# Residue replacements in a nanobody against a putative zinc ribbon protein

The target is a putative zinc ribbon domain-containing protein from the Parcubacteria group.

Target sequence: MENQLCDSCSLPLTPDVVAPKNVTQWKLCKYCVKDETGEMWSREEILTGIRDHFFIADQGMAEDAAQRAAEEALKKMPAWKDAE

Starting nanobody, numbered sequentially rather than by an antibody scheme: QVQLVESGGGLVQAGGSLRLSCAASGFDFDWLNLRWYRQAPGKEREWVAAIIGLDDSTYYADSVKGRFTISRDNAKNTVYLQMNSLKPEDTAVYYCNVALSFFFKDGGQYWGQGTQVTVSA

Structure prediction before any mutation:
């Protein structure tokens, strides 16, 4: 069984975290879709979440450095690597 | 269930080195975001280093840049923190942390029980 990653945030997709409703072409975890519609959050919403939660709140990085780190992370995500 | 077990702490003289290990189980290790935090007595816990699961990019707190190196061995499901040029101010309990995704802080991360590092003058 090959490990699958969320195309939006890289979370490994175990059965309990796979999005139960997903109207997109992407393999997504339940956290990267809107519960009611199965649609993805916007790129800016995902970027802001990663910047503010992962890099700033959890790691204490300065806002400028956290912004750059979040942008670098999104460049590696299949859903976001071709978007601006 | 994810379990994280730190080891490698101890007492070391200033200027010395230690390598901390954190063995992870319960998830596929290869894609986890792995981090080290520390907490000195009477202070808030602070982030030390991270290695990003997707591409192995590393990030460090300013206070440890150039002295500490985070790395991982996927075959052993283990993350390491190599600590060189240790200073008394590095004295703390060091905690291993796994973040399952970038997007969510709470409920998407796990903590080890910690390992004590003491750096004597």
């Amino acid at each position: 069984m090959e490990n699958q990653l969320c195309d939006s945030c890289s979370l490994p997709l175990t059965p309990d975290v796979v999005a139960p409703k997903n109207v997109t072409q992407w393999k997504l975890c339940k956290y990267c879709v809107k519960d009611e519609t199965g649609e993805m959050w916007s790129r800016e919403e995902i970027l802001t979440g990663i910047r503010d939660h992962f890099f700033i709140a959890d790691q204490g990085m300065a806002e400028d450095a956290a912004q750059r780190a979040a942008e670098e992370a999104l460049k590696k995500m299949p859903a976001w690597k071709d978007a601006e | 269930q994810v379990q994280l077990v730190e080891s490698g702490g101890g007492l070391v003289q200033a200027g010395g080195s230690l390598r901390l290990s954190c063995a992870a189980s319960g998830f596929d290790f290869d894609w986890l975001n792995l981090r080290w935090y520390r907490q000195a007595p009477g202070k808030e816990r602070e982030w030390v280093a991270a290695i990003i699961g997707l591409d192995d990019s590393t990030y460090y707190a300013d206070s440890v840049k150039g002295r500490f190196t985070i790395s991982r061995d996927n075959a052993k499901n283990t993350v390491y923190l190599q600590m060189n040029s240790l200073k008394p101010e590095d004295t703390a309990v060091y905690y291993c942390n796994v973040a399952l995704s970038f997007f969510f802080k709470d409920g998407g991360q796990y903590w080890g029980q910690g390992t004590q590092v003491t750096v004597s003058a």

Nothing here was measured: all structures and effects on binding are computed predictions.

1. The starting design is the incumbent, or best so far, and has no reliable pose from which to read contacts. True or false: with L54N + F102W, in CDR2 and CDR3, the binder is predicted to bind less well? True, and the variant is dropped. It also lacks a reliable pose, so contacts cannot explain the difference.

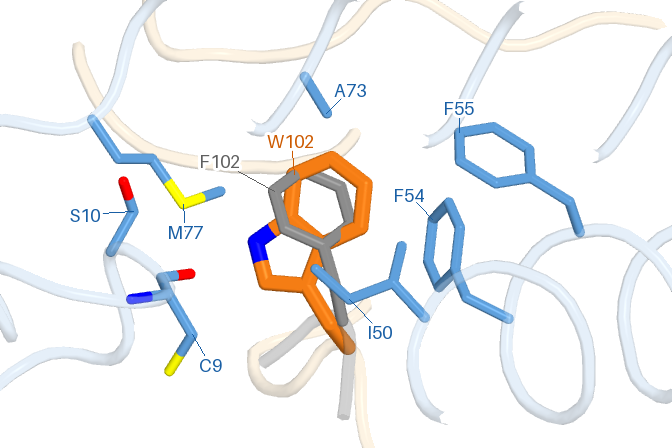
Binder F102W near target I50, F54 and F55, with the old side chain gray, the new one orange and target residues blue. Dashes in these pictures mark polar contacts in a single prediction; a bond that most other predictions lack is treated as absent in the text.

2. Does D55T + F103L, in CDR2 and CDR3 of that same unplaced design, make a better or a worse predicted binder? A better one, and it becomes the incumbent. A credible pose emerges, with T55 against target E72 and L103 against target C9 and Y31. Removing a negative charge near a glutamate may help, as may a leucine's fit, but the effects cannot be separated.

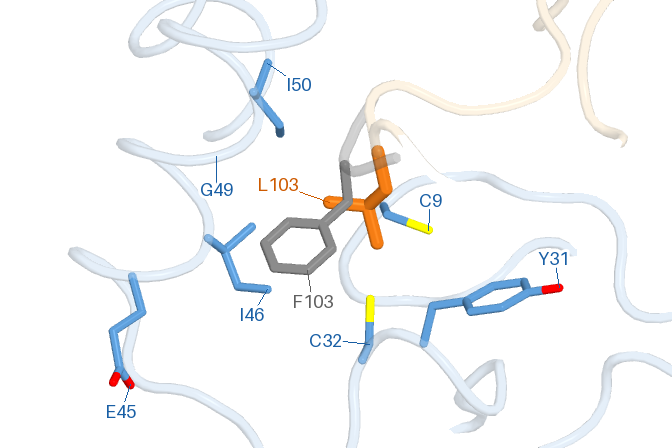
Binder F103L with target C9, Y31, G49 and I50.

3. Binder I52 in CDR2 rests on target F54 and F55, and F104 in CDR3 on target H53. Is I52Y + F104W predicted to harm or help the complex? It harms it and is discarded. The binder can no longer be placed reliably. Both replacements add bulk, so crowding is plausible at either site.

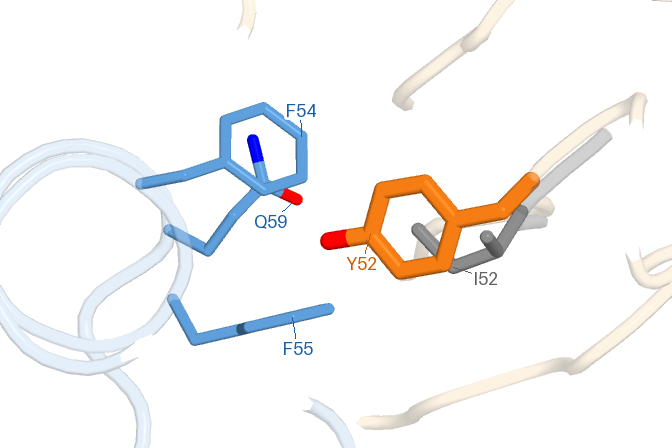
Binder I52Y with target F54, F55 and Q59.

4. In CDR3, F104 meets target H53 and Q109 hydrogen-bonds to target D58. Would F104I + Q109L be expected to outcompete the incumbent? No, it would plausibly lose, and its pose is uncertain. Leucine cannot supply glutamine's hydrogen bond, though losing the ring at 104 could also matter.

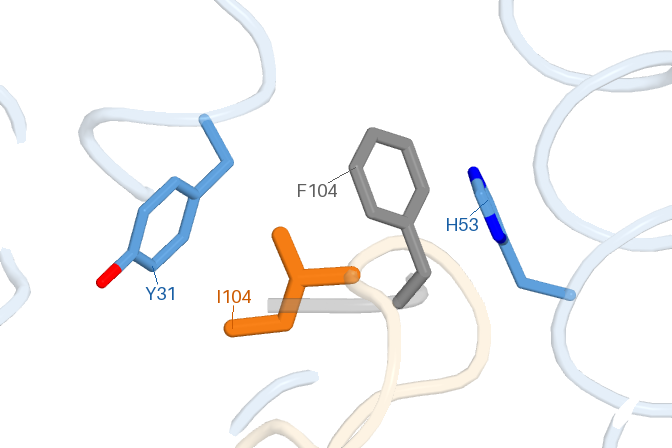
Binder F104I with target Y31 and H53.

5. R35 in CDR1 forms a salt bridge with target D58, hydrogen-bonds to target Q59 and lies against target F54 and Q59. True or false: R35V is predicted to bind less well than the incumbent? True, far less well, so arginine stays. No dependable pose remains. Valine has neither the reach nor the charge for these interactions, suggesting that arginine anchors the interface.

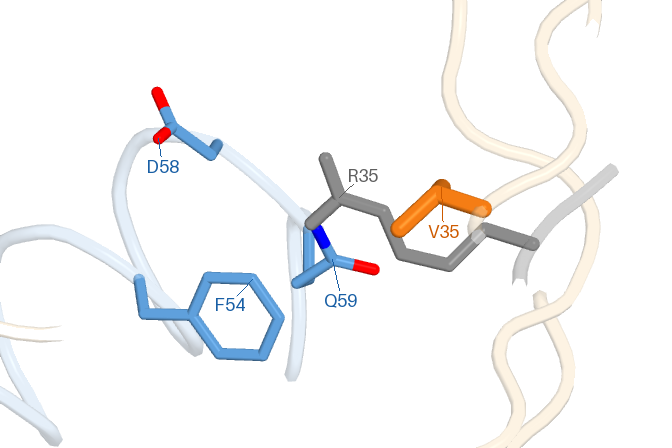
Binder R35V with target F54, D58 and Q59.

6. Y59 in CDR2 touches target M61 and A69 and hydrogen-bonds to target E72. Does Y59K make a better or a worse predicted binder? A far worse one, which is rejected and has no trustworthy pose. Lysine could in principle pair with the glutamate, but it probably cannot replace a broad ring against the nonpolar side chains.

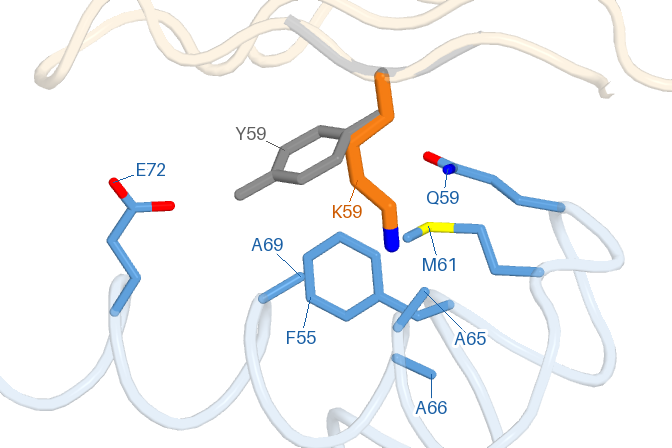
Binder Y59K, laid onto the earlier design's pose, with target F55, M61, A69 and E72.

7. F27 in CDR1 has no consistent contact with the target. Is F27Y predicted to be harmful or helpful? Helpful, and it is carried forward. Y27 reaches target P12, while binder L103 gains contacts with target G49 and I50. Aromatic rings sit well on proline, but the benefit may equally come from better seating of CDR3.

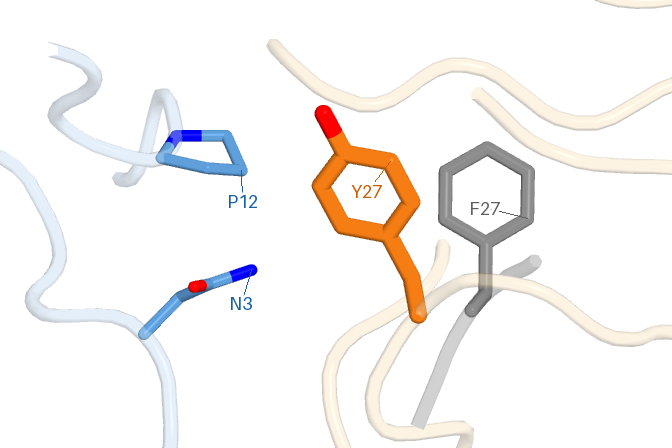
Binder F27Y with target N3 and P12.

8. F102 in CDR3 lies among target I50, F54, F55, A73 and M77. Would F102L be expected to outcompete the incumbent? Yes, plausibly, and it takes over. L102 keeps only I50 and F54, while binder T55 gains target K76. A smaller hydrophobic side chain may let the surrounding loops settle more comfortably, so touching more residues is not necessarily an advantage.

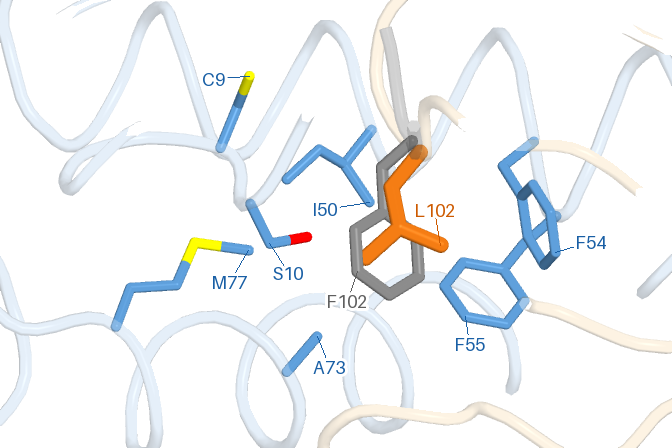
Binder F102L with target I50, F54, F55, A73 and M77.

9. In CDR2, I52 contacts target F54 and F55, and T55 contacts target K76. True or false: I52Y + T55M is predicted to bind less well than the incumbent? True, so neither is kept. Y52 retains both phenylalanines and adds a hydrogen bond to target Q59, and M55 shifts to target E72 and A73. Despite gains elsewhere, binder R35 loses its hold on Q59 and binder N33 leaves target F54. Tyrosine may be displacing a more valuable partner of Q59, though methionine's share is unknown.

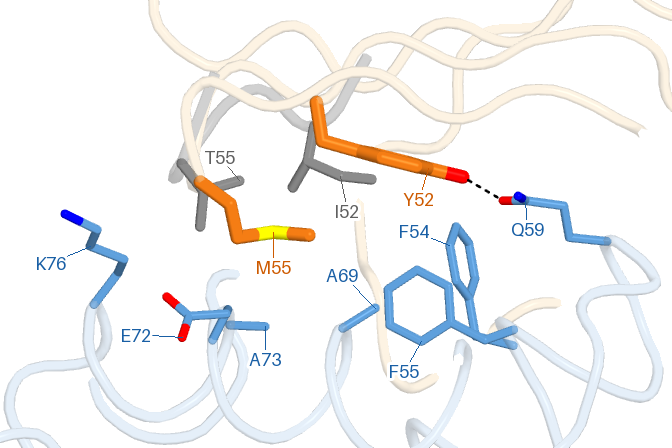
Binder I52Y + T55M with target F54, F55, Q59, E72, A73 and K76.

10. In CDR3, S101 only grazes target L11, H53 and F54, while F104 now rests on target Y31. Does S101D + F104Y make a better or a worse predicted binder? A worse one, so the incumbent stands. D101 meets target L11, and Y104 moves to target H53 and D58. Binder D106 gains a hydrogen bond to target Y31, but binder K105 loses its backbone hydrogen bond to H53. Either a charge beside leucine or the rearranged loop could be responsible.

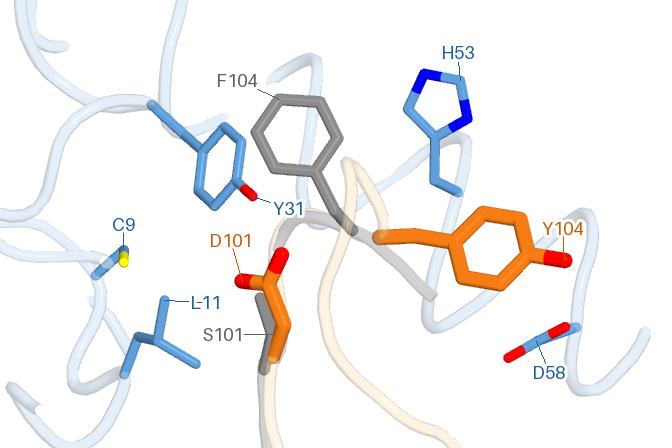
Binder S101D + F104Y with target L11, Y31, H53 and D58.

11. Binder Y59 lies against target F55, M61 and A69 and hydrogen-bonds to target E72. Is Y59L predicted to harm or help the complex? It harms it, and tyrosine stays. Of those partners, leucine keeps only F55. It is less damaging than lysine was in an earlier background, which suggests that hydrophobic character does part of the job and the ring and hydroxyl do the rest.

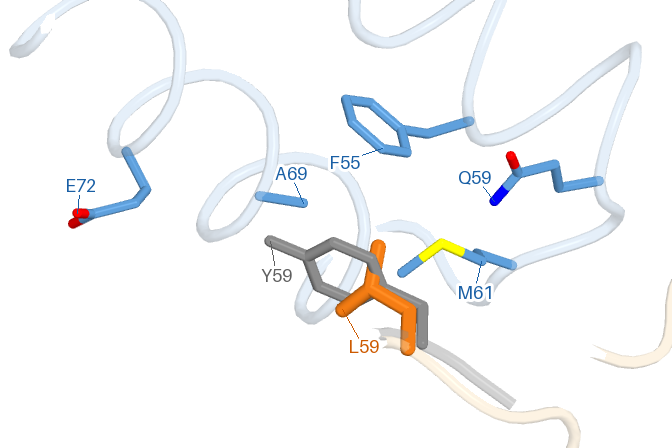
Binder Y59L with target F55, M61, A69 and E72.

12. Binder S101 makes only glancing contact with target L11, H53 and F54. Would S101G be expected to outcompete the incumbent? Plausibly not; they look evenly matched, and serine is retained. G101 skims target C9, S10, L11 and F54, and binder L102 gains a backbone-to-backbone hydrogen bond with C9. Meanwhile binder F104 leaves target Y31 and binder K105 leaves target H53. A more flexible loop seems to trade one set of contacts for another.

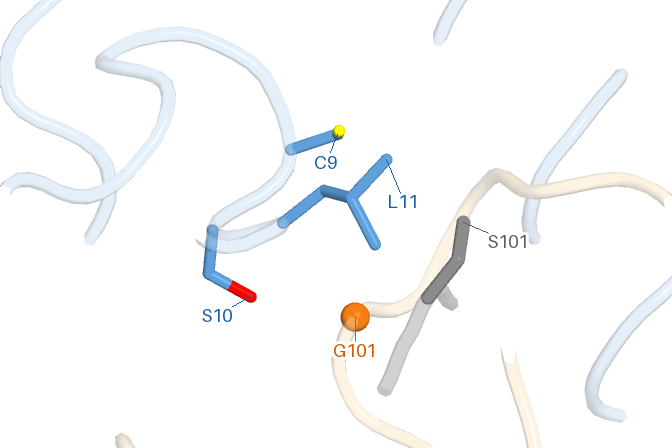
Binder S101G with target C9, S10 and L11.

13. G107 in CDR3 just brushes target L11. True or false: G107V is predicted to bind less well than the incumbent? False; it does about as well, and glycine stays. V107 settles against target L11 and Y31, and binder L100 reaches target P12. However, binder T55, A99 and K105 lose contact with target K76, F54 and H53, respectively, which may cancel the gain.

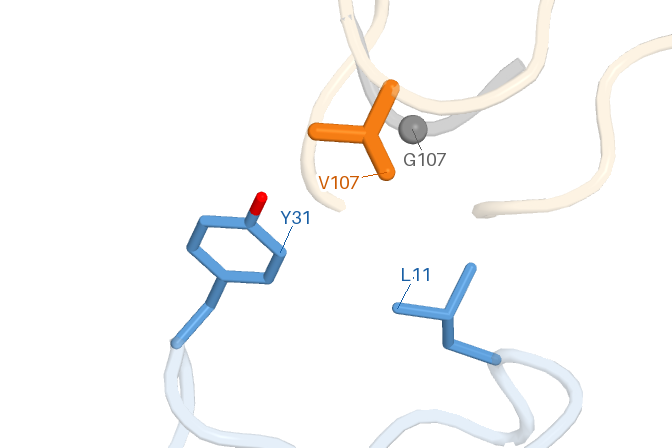
Binder G107V with target L11 and Y31.

14. Binder F104 rests on target Y31. Does F104R make a better or a worse predicted binder? A better one, and the new incumbent. R104 keeps that contact, binder L103 also engages Y31, and the backbone of binder D106 hydrogen-bonds to it. Arginine can lie along an aromatic ring while keeping its charge in water, and may suit this acidic target, although no new salt bridge appears.

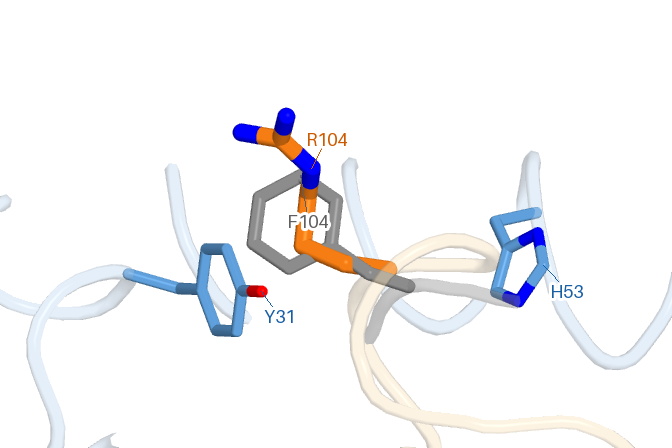
Binder F104R with target Y31 and H53.

15. Binder L102 contacts target I50 and F54, and its neighbor L103 contacts target C9, Y31, G49 and I50. Is L102A + L103I predicted to be harmful or helpful? Very harmful, so both leucines stay. The variant has no convincing pose. Alanine removes hydrophobic bulk and isoleucine branches closer to the backbone; either could spoil the fit.

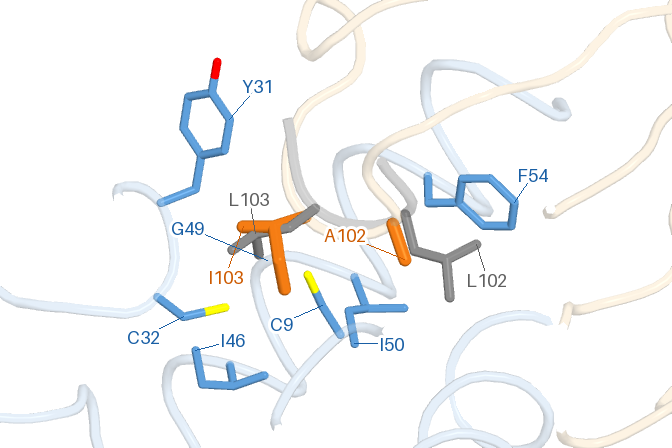
Binder L102A + L103I with target C9, Y31, I50 and F54.

16. Binder R35 lies against target F54, D58 and Q59, with a salt bridge to D58 and a hydrogen bond to Q59. D106 in CDR3 touches target Y31 and hydrogen-bonds to it through the backbone. Would R35K + D106V be expected to outcompete the incumbent? No, it would plausibly lose by a wide margin. K35 keeps the salt bridge and V106 still touches Y31, but both hydrogen bonds vanish, as does the one from binder Q109 to D58. Positive charge alone may not replace arginine's branched hydrogen-bonding group, though D106V could share the blame.

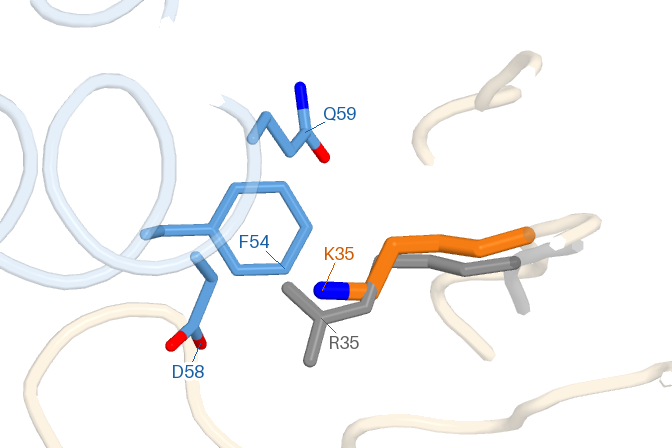
Binder R35K with target F54, D58 and Q59.

17. Binder G107 now lightly touches target L11 and Y31. True or false: G107L is predicted to bind less well than the incumbent? True, and it is set aside. L107 presses against both residues, but binder D106 loses its backbone hydrogen bond to Y31 and binder R35 sits less snugly against target D58. With valine neutral earlier, added bulk here appears to cost at least as much nearby as it gains.

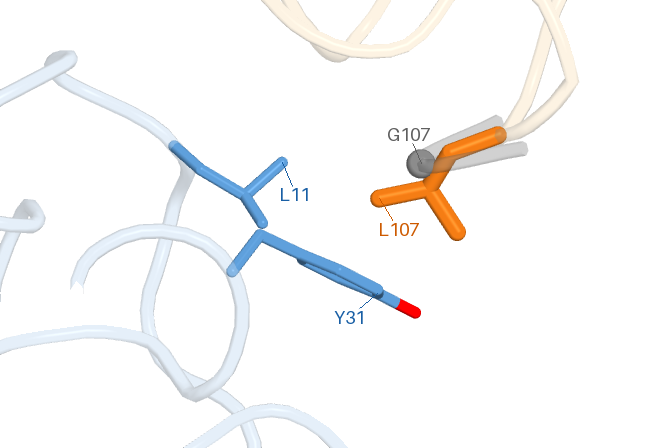
Binder G107L with target L11 and Y31.

18. Y27 in CDR1 touches target P12, and L54 in CDR2 touches target S10, K76 and M77. Does Y27L + L54I make a better or a worse predicted binder? A better one, and both replacements are kept. L27 has no steady target contact, so the ring on P12 is dispensable in this combination. I54 keeps S10 and K76 and exchanges M77 for target A73, while binder T55 moves from K76 to target E72 and A73. A better fit of CDR2 along this helix is plausible, but neither replacement is tested alone.

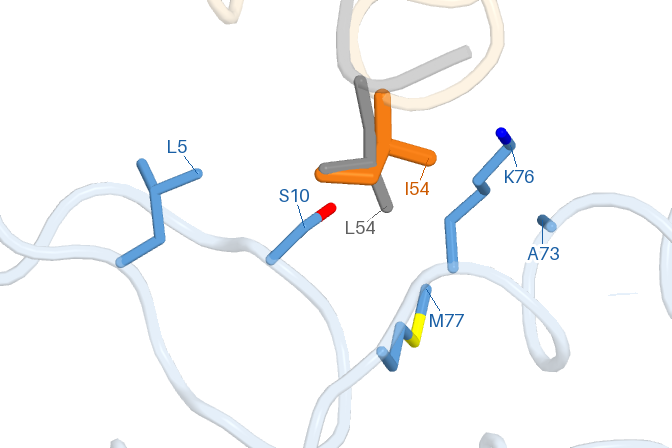
Binder L54I with target S10, A73, K76 and M77.

The best design overall is this last variant, which carries F27L + L54I + D55T + F102L + F103L + R104 in place of F104. It has a confidently modelled interface and is predicted to bind far better than the start.

Final sequence: QVQLVESGGGLVQAGGSLRLSCAASGLDFDWLNLRWYRQAPGKEREWVAAIIGITDSTYYADSVKGRFTISRDNAKNTVYLQMNSLKPEDTAVYYCNVALSLLRKDGGQYWGQGTQVTVSA

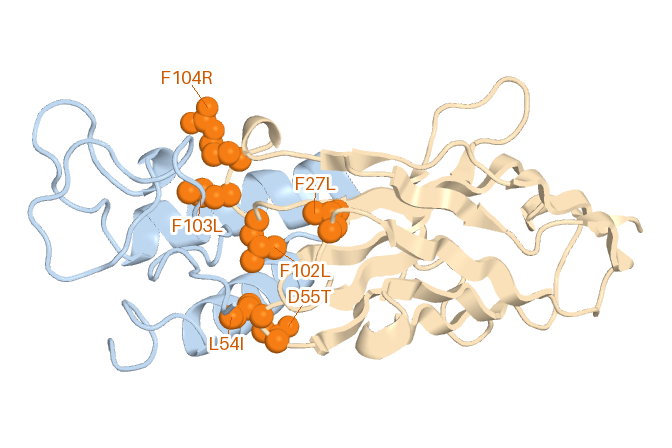
The whole final complex, with the target pale blue, the binder pale orange and side chains that differ from the start as orange spheres.

What does this target want from a binder? The predictions favor arginine at binder 35, engaging target D58 and Q59, and tyrosine at binder 59, covering target F55, M61 and A69 while hydrogen-bonding to E72. Binder Y37 and Q109 add hydrogen bonds to target D58, and framework W47 lies against target Q59 and M61.

For the hydrophobic surface around target I50, F54 and F55, they favor medium-sized aliphatic side chains: leucine at binder 102 and 103 and isoleucine at 52. Isoleucine at binder 54 and threonine at 55 suit the helix bearing target E72, A73 and K76, although the evidence for 52, 54, 55 and 103 comes from paired replacements. Arginine is preferred at binder 104, beside target Y31, with the backbones of binder K105 and D106 hydrogen-bonding to target H53 and Y31.

The predictions discourage replacing binder R35 or Y59 and putting leucine at 107. Less certainly, they disfavor large rings at binder 52 and 102, alanine at 102 and aspartate at 101. An added contact is best avoided when it costs the hydrogen bonds already holding the loops against the target.